The target was a bacterial protein containing a DUF4332 domain, and the binder was a nanobody of 125 residues.

Target sequence: MEQVEGIGPSYGEKLRAAEVTDTDTLLEIGCTQGGRQGLAQKTGIGESQILKWVTVVDLCRIKGVGEEYSELLECAGVDTVKELRNRNAENLTTKMAEVNEQKKLTRRTPSQKEVEDWVAQAKTLPPKVEY

Starting nanobody: QVQLVESGGGSVQAGGSLRLSCAASGSISSINLIGWFRQAPGKEREGVAALKWEYGDTYYANSVKGRFTVSLDNAKNTVYLQMNSLKPEDTALYYCAANVLGHYALFFSEGYNYWGQGTQVTVSA

The two are predicted to dock like this:
Amino acid sequence: MEQVEGIGPSYGEKLRAAEVTDTDTLLEIGCTQGGRQGLAQKTGIGESQILKWVTVVDLCRIKGVGEEYSELLECAGVDTVKELRNRNAENLTTKMAEVNEQKKLTRRTPSQKEVEDWVAQAKTLPPKVEY
Amino acid sequence: QVQLVESGGGSVQAGGSLRLSCAASGSISSINLIGWFRQAPGKEREGVAALKWEYGDTYYANSVKGRFTVSLDNAKNTVYLQMNSLKPEDTALYYCAANVLGHYALFFSEGYNYWGQGTQVTVSA
């Protein structure tokens, strides 16, 4: 995969010119504030936009979490793997269902078993994103 | 609707401390994030600290790490910014702001839906 998903052609070209050609590289460079500032300076892309993409890539390290579920997690107050690992799965499942009822971000909400699996995965993955 | 009222601003000498308060009212359950921002004369508004309301996670800009602490009193629905070891460059109008959409905004003002009126902090040499 050569394109970073969720990034339009214009942003993708700027990232590639800065040698960011995949999501792993985006996460490795963008996981620190200094890395995001440097990338913003090289590309002209806003630092807040870079952080949004970095947190999506971070959450997508969880098997079963794609861009739609990462957005639902964000609206439920969970932006990173480090945050996810500390959540109570039952409470988070309830919150995600409430958020999705209001915002219609996904066609179905994840089950408590799915969220329990995500939390367990998050506990084994190294935290990466720093603010 | 969320309403935010800041208080606690004032003048202190360098090295001193101040504690700002941000009293929240209205749709409290919708708050994801409270952020503290500041704007010095002639400068861009900048984020300095943030707190995730439900979970208590706290975040700080590099310029204030180790000197500022943000906390939440759930009983009073009030977020505090404890500012220690103040420097003249901390002089600014300080705002609290609330994010209710869940979009990631931490230190970036465009992600905050509701803003207080601001409280002035002046640090003299």

The site combined a helical stretch of the target from Glu47 to Thr55, a largely acidic patch from Glu74 to Glu83, the nearby Arg87, and the terminal Tyr131. Residues are numbered sequentially along each chain, without an antibody numbering scheme. All structures and binding outcomes here were predicted from modelled complexes, and none was measured. Each mutant was made from, and compared with, the best nanobody so far, called the working design.

## Mutant 1: position 102

With Gly102 to Arg in CDR3, the nanobody ended up a weaker predicted binder. The glycine had only grazed the target's Glu74, Cys75 and Asp79. Arginine might seem suited to those acids, but the mutant could not be placed reliably, perhaps because there was no room for a long side chain.

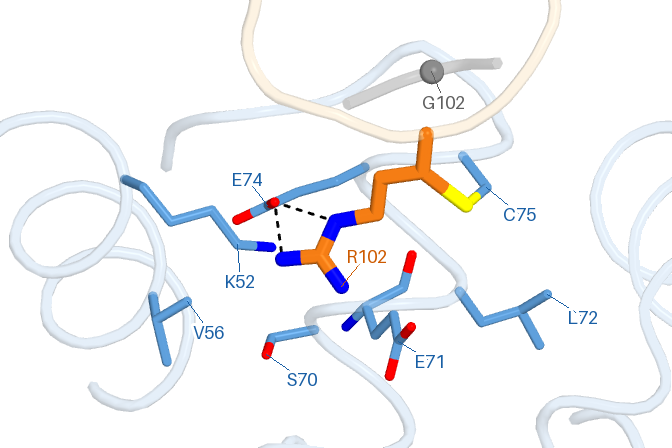
Gly102 to Arg near the target's Glu74 and Cys75, with the old side chain gray, the new one orange and target residues blue. Each close-up shows one of several predicted models, with close polar atoms joined by dashes; the text counts only contacts that most of the models share.

## Mutant 2: positions 52 and 106

Lys52 to Asp in CDR2, paired with Leu106 to Arg in CDR3, probably made a far worse binder. The nanobody's Lys52 had formed salt bridges with the target's Asp79 and Glu83 and hydrogen-bonded to its Gly77 backbone, while Leu106 lay against target Tyr131. No dependable complex emerged. An aspartate facing those acids would be expected to repel them, though either replacement could have done the damage.

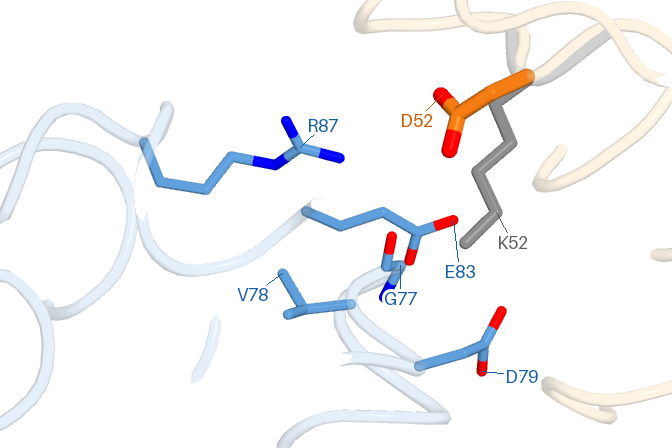
Lys52 to Asp, laid onto the earlier design's pose, with the target's Gly77, Asp79, Glu83 and Arg87.

## Mutant 3: positions 57 and 104

For Asp57 to Tyr with Tyr104 to Lys, affinity was estimated to be far below that of the working design. Asp57, in CDR2, had paired with the target's Arg87, and Tyr104, in CDR3, had rested on its Leu51, Asp79 and Tyr131. The mutant's position on the target was uncertain. A salt bridge and an aromatic surface were removed together, so their costs could not be separated.

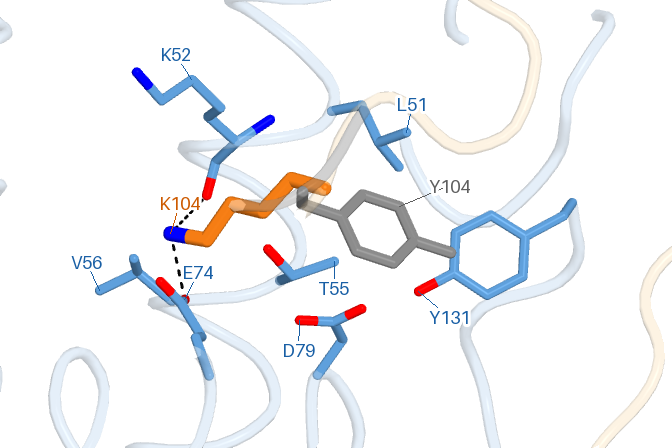
Tyr104 to Lys among the target's Leu51, Glu74, Asp79 and Tyr131.

## Mutant 4: positions 32 and 52

Next came Asn32 to Phe with Lys52 to Arg, and predicted binding was greatly diminished. Asn32, in CDR1, had scarcely reached the target's Cys75. Arginine kept the positive charge facing target Asp79 and Glu83, yet no convincing arrangement was found. Its broader tip may have fitted poorly, or the phenylalanine may have crowded the interface.

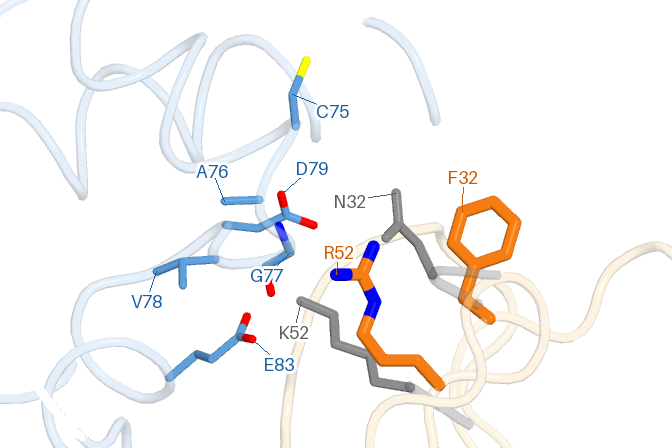
Lys52 to Arg and Asn32 to Phe beside the target's Cys75, Gly77, Asp79 and Glu83.

## Mutant 5: position 106

With Leu106 to Ala, affinity probably rose above that of the working design. Alanine still lay against the target's Tyr131, as leucine had, and the nanobody's Glu110 lost a hydrogen bond to target Ser48. These contacts did not explain the gain, although a smaller side chain may have let CDR3 settle more comfortably. Ala106 was carried forward.

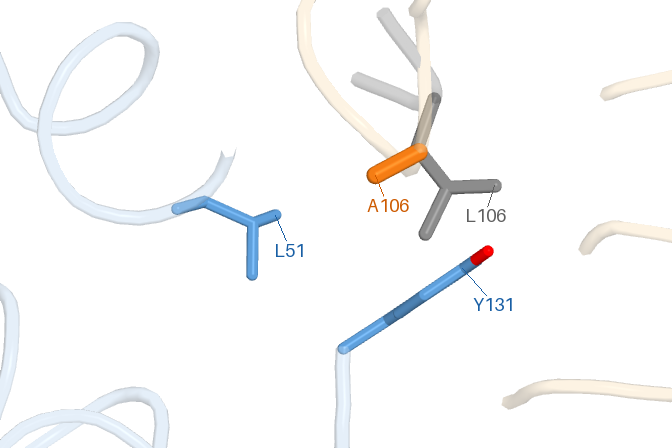
Leu106 to Ala next to the target's Leu51 and Tyr131.

## Mutant 6: position 55

The Tyr55 to Trp mutant, modelled with the target, appeared to be a stronger binder. This CDR2 tyrosine had hydrogen-bonded to the backbone of the target's Ala76 and packed against its Gly77 and Arg87. Tryptophan preserved all that and also reached target Asn91, Leu92 and Lys95, while the nanobody's Glu54 came to rest on Lys95. The larger ring probably covered surface that tyrosine had left exposed. Trp55 joined Ala106 in the working design.

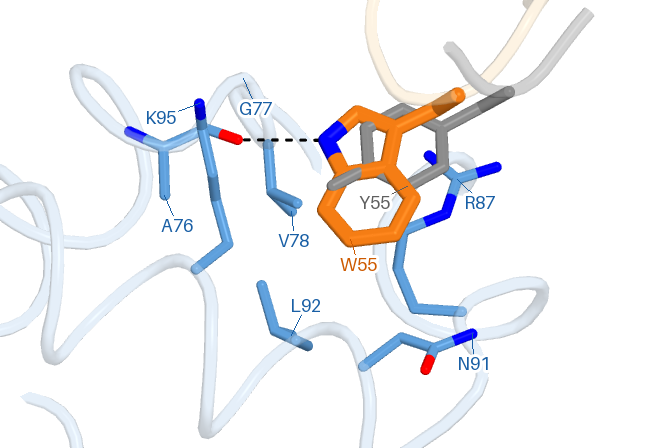
Tyr55 to Trp with the target's Ala76, Gly77, Arg87, Asn91, Leu92 and Lys95.

## Mutant 7: positions 59 and 110

Swapping in Tyr59 to Met and Glu110 to Ala left a much weaker predicted binder. Methionine retained the CDR2 tyrosine's contact with the target's Tyr131 but had no hydroxyl to bond with its Glu83. In CDR3, Glu110 had been bonding to target Ser48 again in the working design, whereas alanine made no lasting contact. Either missing hydrogen bond may have mattered.

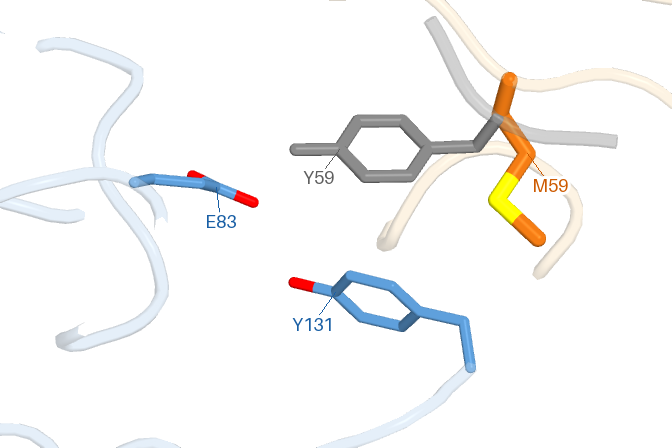
Tyr59 to Met near the target's Glu83 and Tyr131.

## Mutant 8: position 57

Asp57 to His probably gave a far worse binder. The aspartate had formed a salt bridge with the target's Arg87, despite sitting near the like charge of its Glu83. Histidine merely brushed both. The attraction to the arginine was apparently worth much more than any relief from the neighbouring acid.

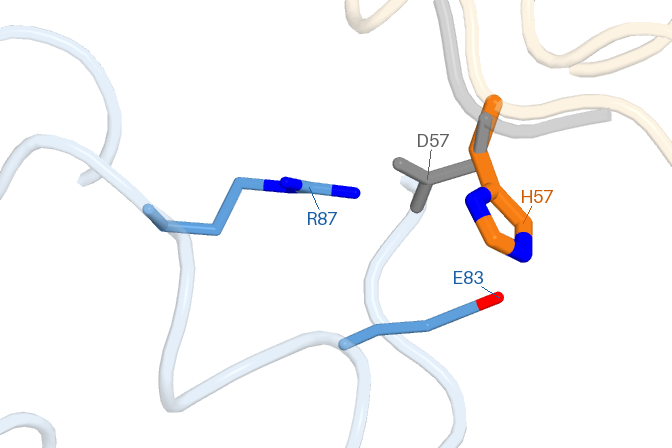
Asp57 to His by the target's Glu83 and Arg87.

## Mutant 9: position 108

The affinity of the Phe108 to Thr mutant was estimated to be much lower than the working design's. This CDR3 phenylalanine had lain across Glu47, Ser48 and Leu51 on a target helix, whereas threonine only skimmed Ser48. A short, polar side chain seemed unable to cover the leucine and the nonpolar stem of the glutamate.

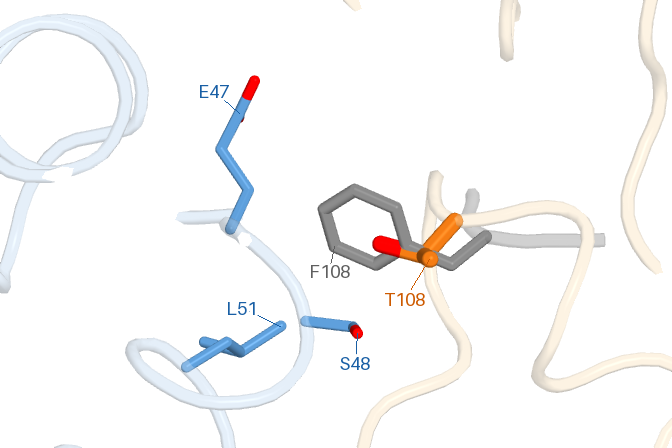
Phe108 to Thr facing the target's Glu47, Ser48 and Leu51.

## Mutant 10: position 104

Tyr104 to Lys was then examined alone, and it diminished predicted binding. The ring had packed against the target's Asp79 and Tyr131, but lysine made only glancing contact with its Leu51 and Glu74. The nanobody's Phe108 also slipped off Leu51. Despite the nearby acids, no salt bridge formed, suggesting that a broad ring served better here than a positive charge.

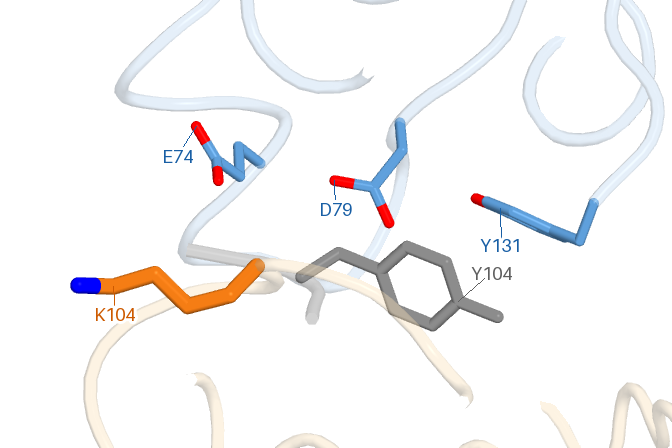
Tyr104 to Lys with the target's Glu74, Asp79 and Tyr131.

## Mutant 11: position 103

With His103 to Asp in CDR3, affinity probably sank far below that of the working design. Histidine had leaned on the target's Lys52 and hydrogen-bonded to its Glu74. Aspartate held no stable contact, and the nanobody shifted on the target. Repulsion from Glu74 was a plausible cause, since a carboxylate could not replace histidine as a hydrogen-bond donor.

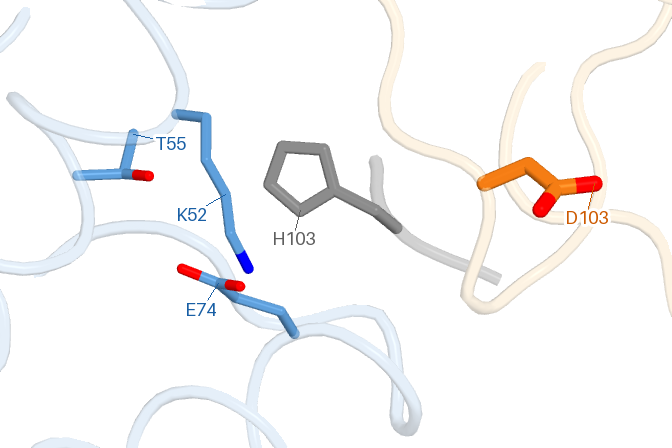
His103 to Asp near the target's Lys52, Thr55 and Glu74.

## Mutant 12: position 55

In the model, Trp55 to Ser appeared to be a far weaker binder. Tryptophan had spanned the target from Ala76 and Gly77 across to Leu92 and Lys95, and with serine no trustworthy placement remained. Taken with tryptophan's advantage over tyrosine, this suggested that the position rewarded a large aromatic surface.

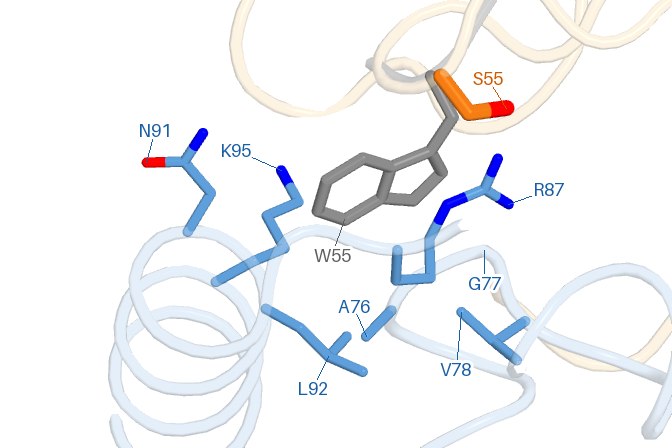
Trp55 to Ser, laid onto the earlier design's pose, with the target's Ala76, Arg87, Leu92 and Lys95.

## Mutant 13: positions 30 and 110

With Ser30 to Asp and Glu110 to Gly, the nanobody ended up a weaker predicted binder. Ser30, in CDR1, had just reached the target's Gln102, and aspartate made no persistent contact. Glycine gave up the glutamate's hydrogen bond to target Ser48, and the nanobody moved. Mutant 5 had improved while losing that same bond, so added loop flexibility or the new charge may have contributed.

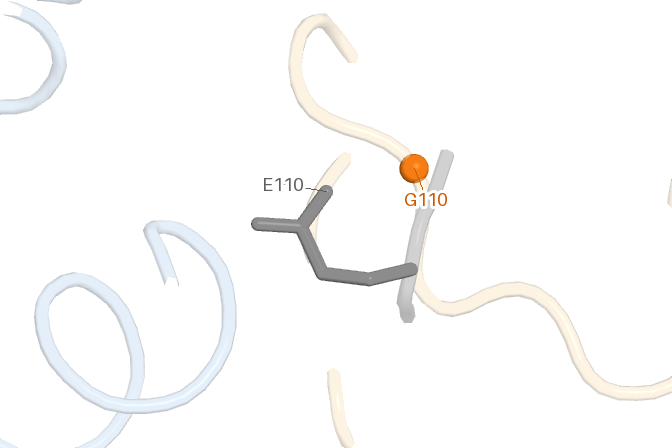
Glu110 to Gly, with the old binder laid onto the new pose and no target residue close enough to be drawn.

## Mutant 14: position 108

Phe108 to Leu was probably a neutral change. Leucine covered the target's Glu47, Ser48 and Leu51 just as phenylalanine had. Set beside the threonine result, this implied that the position needed hydrophobic bulk but not necessarily a ring. The working design kept phenylalanine.

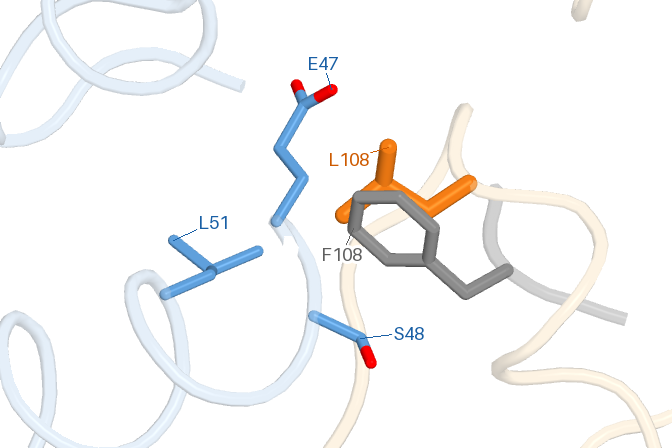
Phe108 to Leu against the target's Glu47, Ser48 and Leu51.

## Mutant 15: position 106

For Ala106 to Trp, affinity was estimated to be lower than the working design's. Alanine by now only lightly touched the target's Leu51 and Tyr131. Tryptophan packed against Tyr131, but the nanobody's His103 lost its bond to target Glu74, and its Tyr104 left target Asp79. The extra bulk seemed to have disturbed the rest of CDR3.

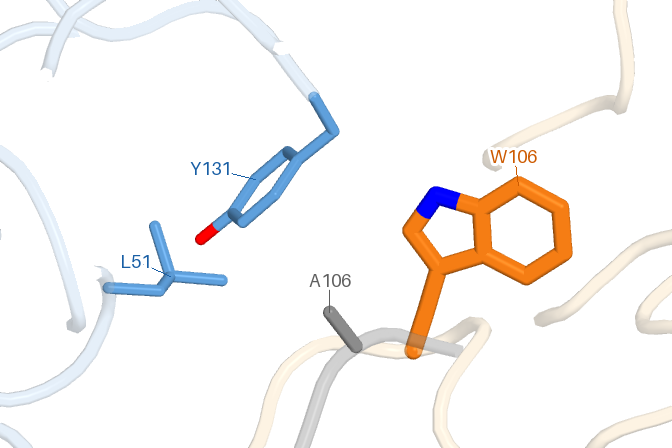
Ala106 to Trp beside the target's Leu51 and Tyr131.

## Mutant 16: position 106

Ala106 to Asn was examined next, and predicted binding was reduced. Asparagine grazed the target's Ser48 and Leu51 without forming a hydrogen bond, and it lost alanine's light contact with Tyr131. The nanobody's His103 and Tyr104 again lost contacts. With leucine, tryptophan and asparagine all behind alanine, the position appeared to prefer something small and nonpolar.

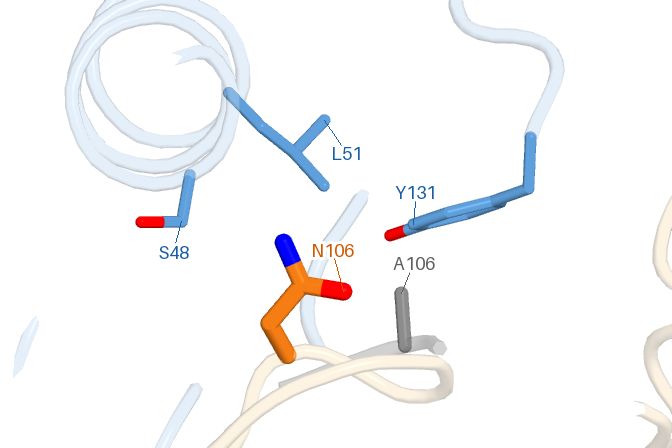
Ala106 to Asn with the target's Ser48, Leu51 and Tyr131.

## Mutant 17: positions 101 and 108

With Leu101 to Val and Phe108 to Ile, both in CDR3, affinity probably climbed above that of the working design. Leu101 had made a backbone hydrogen bond to the target's Lys103, whereas valine packed against its Cys75. Isoleucine still covered target Glu47 and Leu51, though not Ser48. The nanobody's Asn32 gained a hydrogen bond to target Asp79 and its Leu33 reached target Tyr131, while His103 lost its bond to target Glu74. The interface may have settled into a better overall fit, but neither replacement could be credited alone. Both were carried forward.

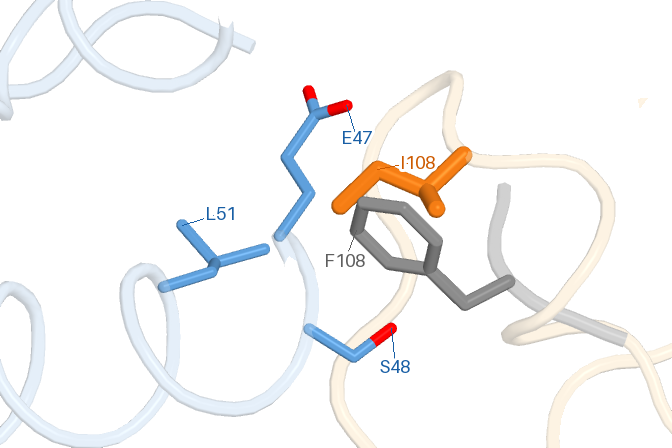
Phe108 to Ile facing the target's Glu47, Ser48 and Leu51.

## Mutant 18: position 102

The Gly102 to Tyr mutant appeared, when modelled, to be a much weaker binder. Glycine had hardly met the target's Glu74, while tyrosine packed against both Glu74 and Cys75. However, the nanobody's Asn32, Leu33 and Lys52 lost their newly gained contacts with target Asp79, Tyr131 and Glu83, respectively. Like arginine earlier, tyrosine may have been too large, or the loop may have needed glycine's backbone freedom.

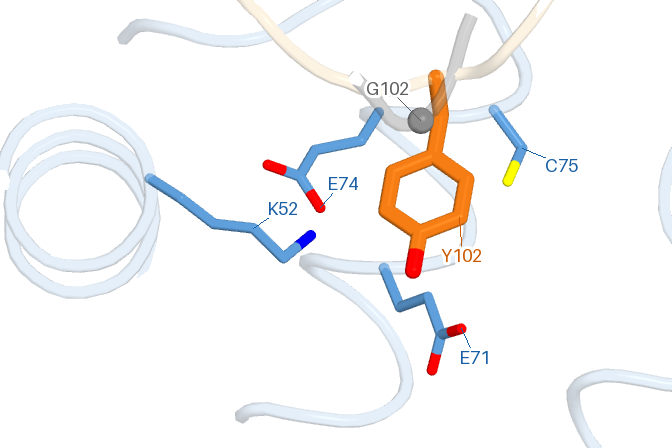
Gly102 to Tyr near the target's Lys52, Glu71, Glu74 and Cys75.

## What the target wanted

The best design overall was mutant 17, carrying Tyr55 to Trp, Leu101 to Val, Leu106 to Ala and Phe108 to Ile. It was predicted to bind far better than the starting nanobody, with a confidently modelled interface.

Final nanobody: QVQLVESGGGSVQAGGSLRLSCAASGSISSINLIGWFRQAPGKEREGVAALKWEWGDTYYANSVKGRFTVSLDNAKNTVYLQMNSLKPEDTALYYCAANVVGHYAAFISEGYNYWGQGTQVTVSA

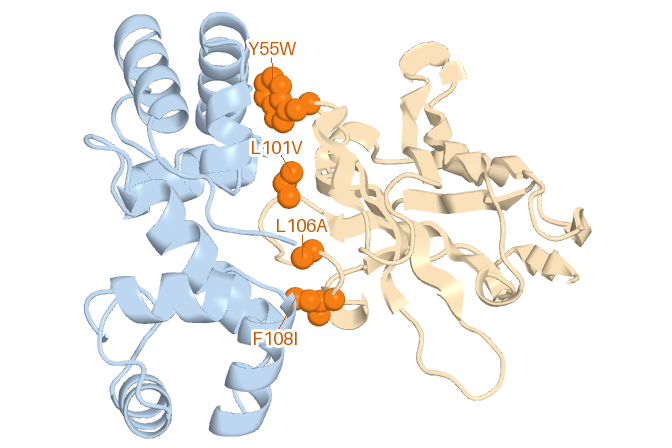
The whole final complex, with the target pale blue, the binder pale orange and the side chains that differ from the start as orange spheres.

In CDR2, the predictions favored a large aromatic at 55, ideally tryptophan, and an acid at 57 facing the target's Arg87. They also supported keeping Lys52 against target Asp79 and Glu83, and Tyr59 bonded to Glu83, although those two were only replaced alongside other residues.

In CDR3, they favored glycine at 102, histidine over an acid at 103, tyrosine over lysine at 104, and alanine at 106. Position 108 needed a sizeable hydrophobic side chain against the target's Glu47 and Leu51, with isoleucine doing well in combination with Val101.

The predictions argued against shrinking 55 or 108 to a small polar residue, removing the charge at 57, or adding bulk at 102 or 106. Neither a positive charge near the acidic patch nor an extra local contact was enough in itself to improve predicted binding.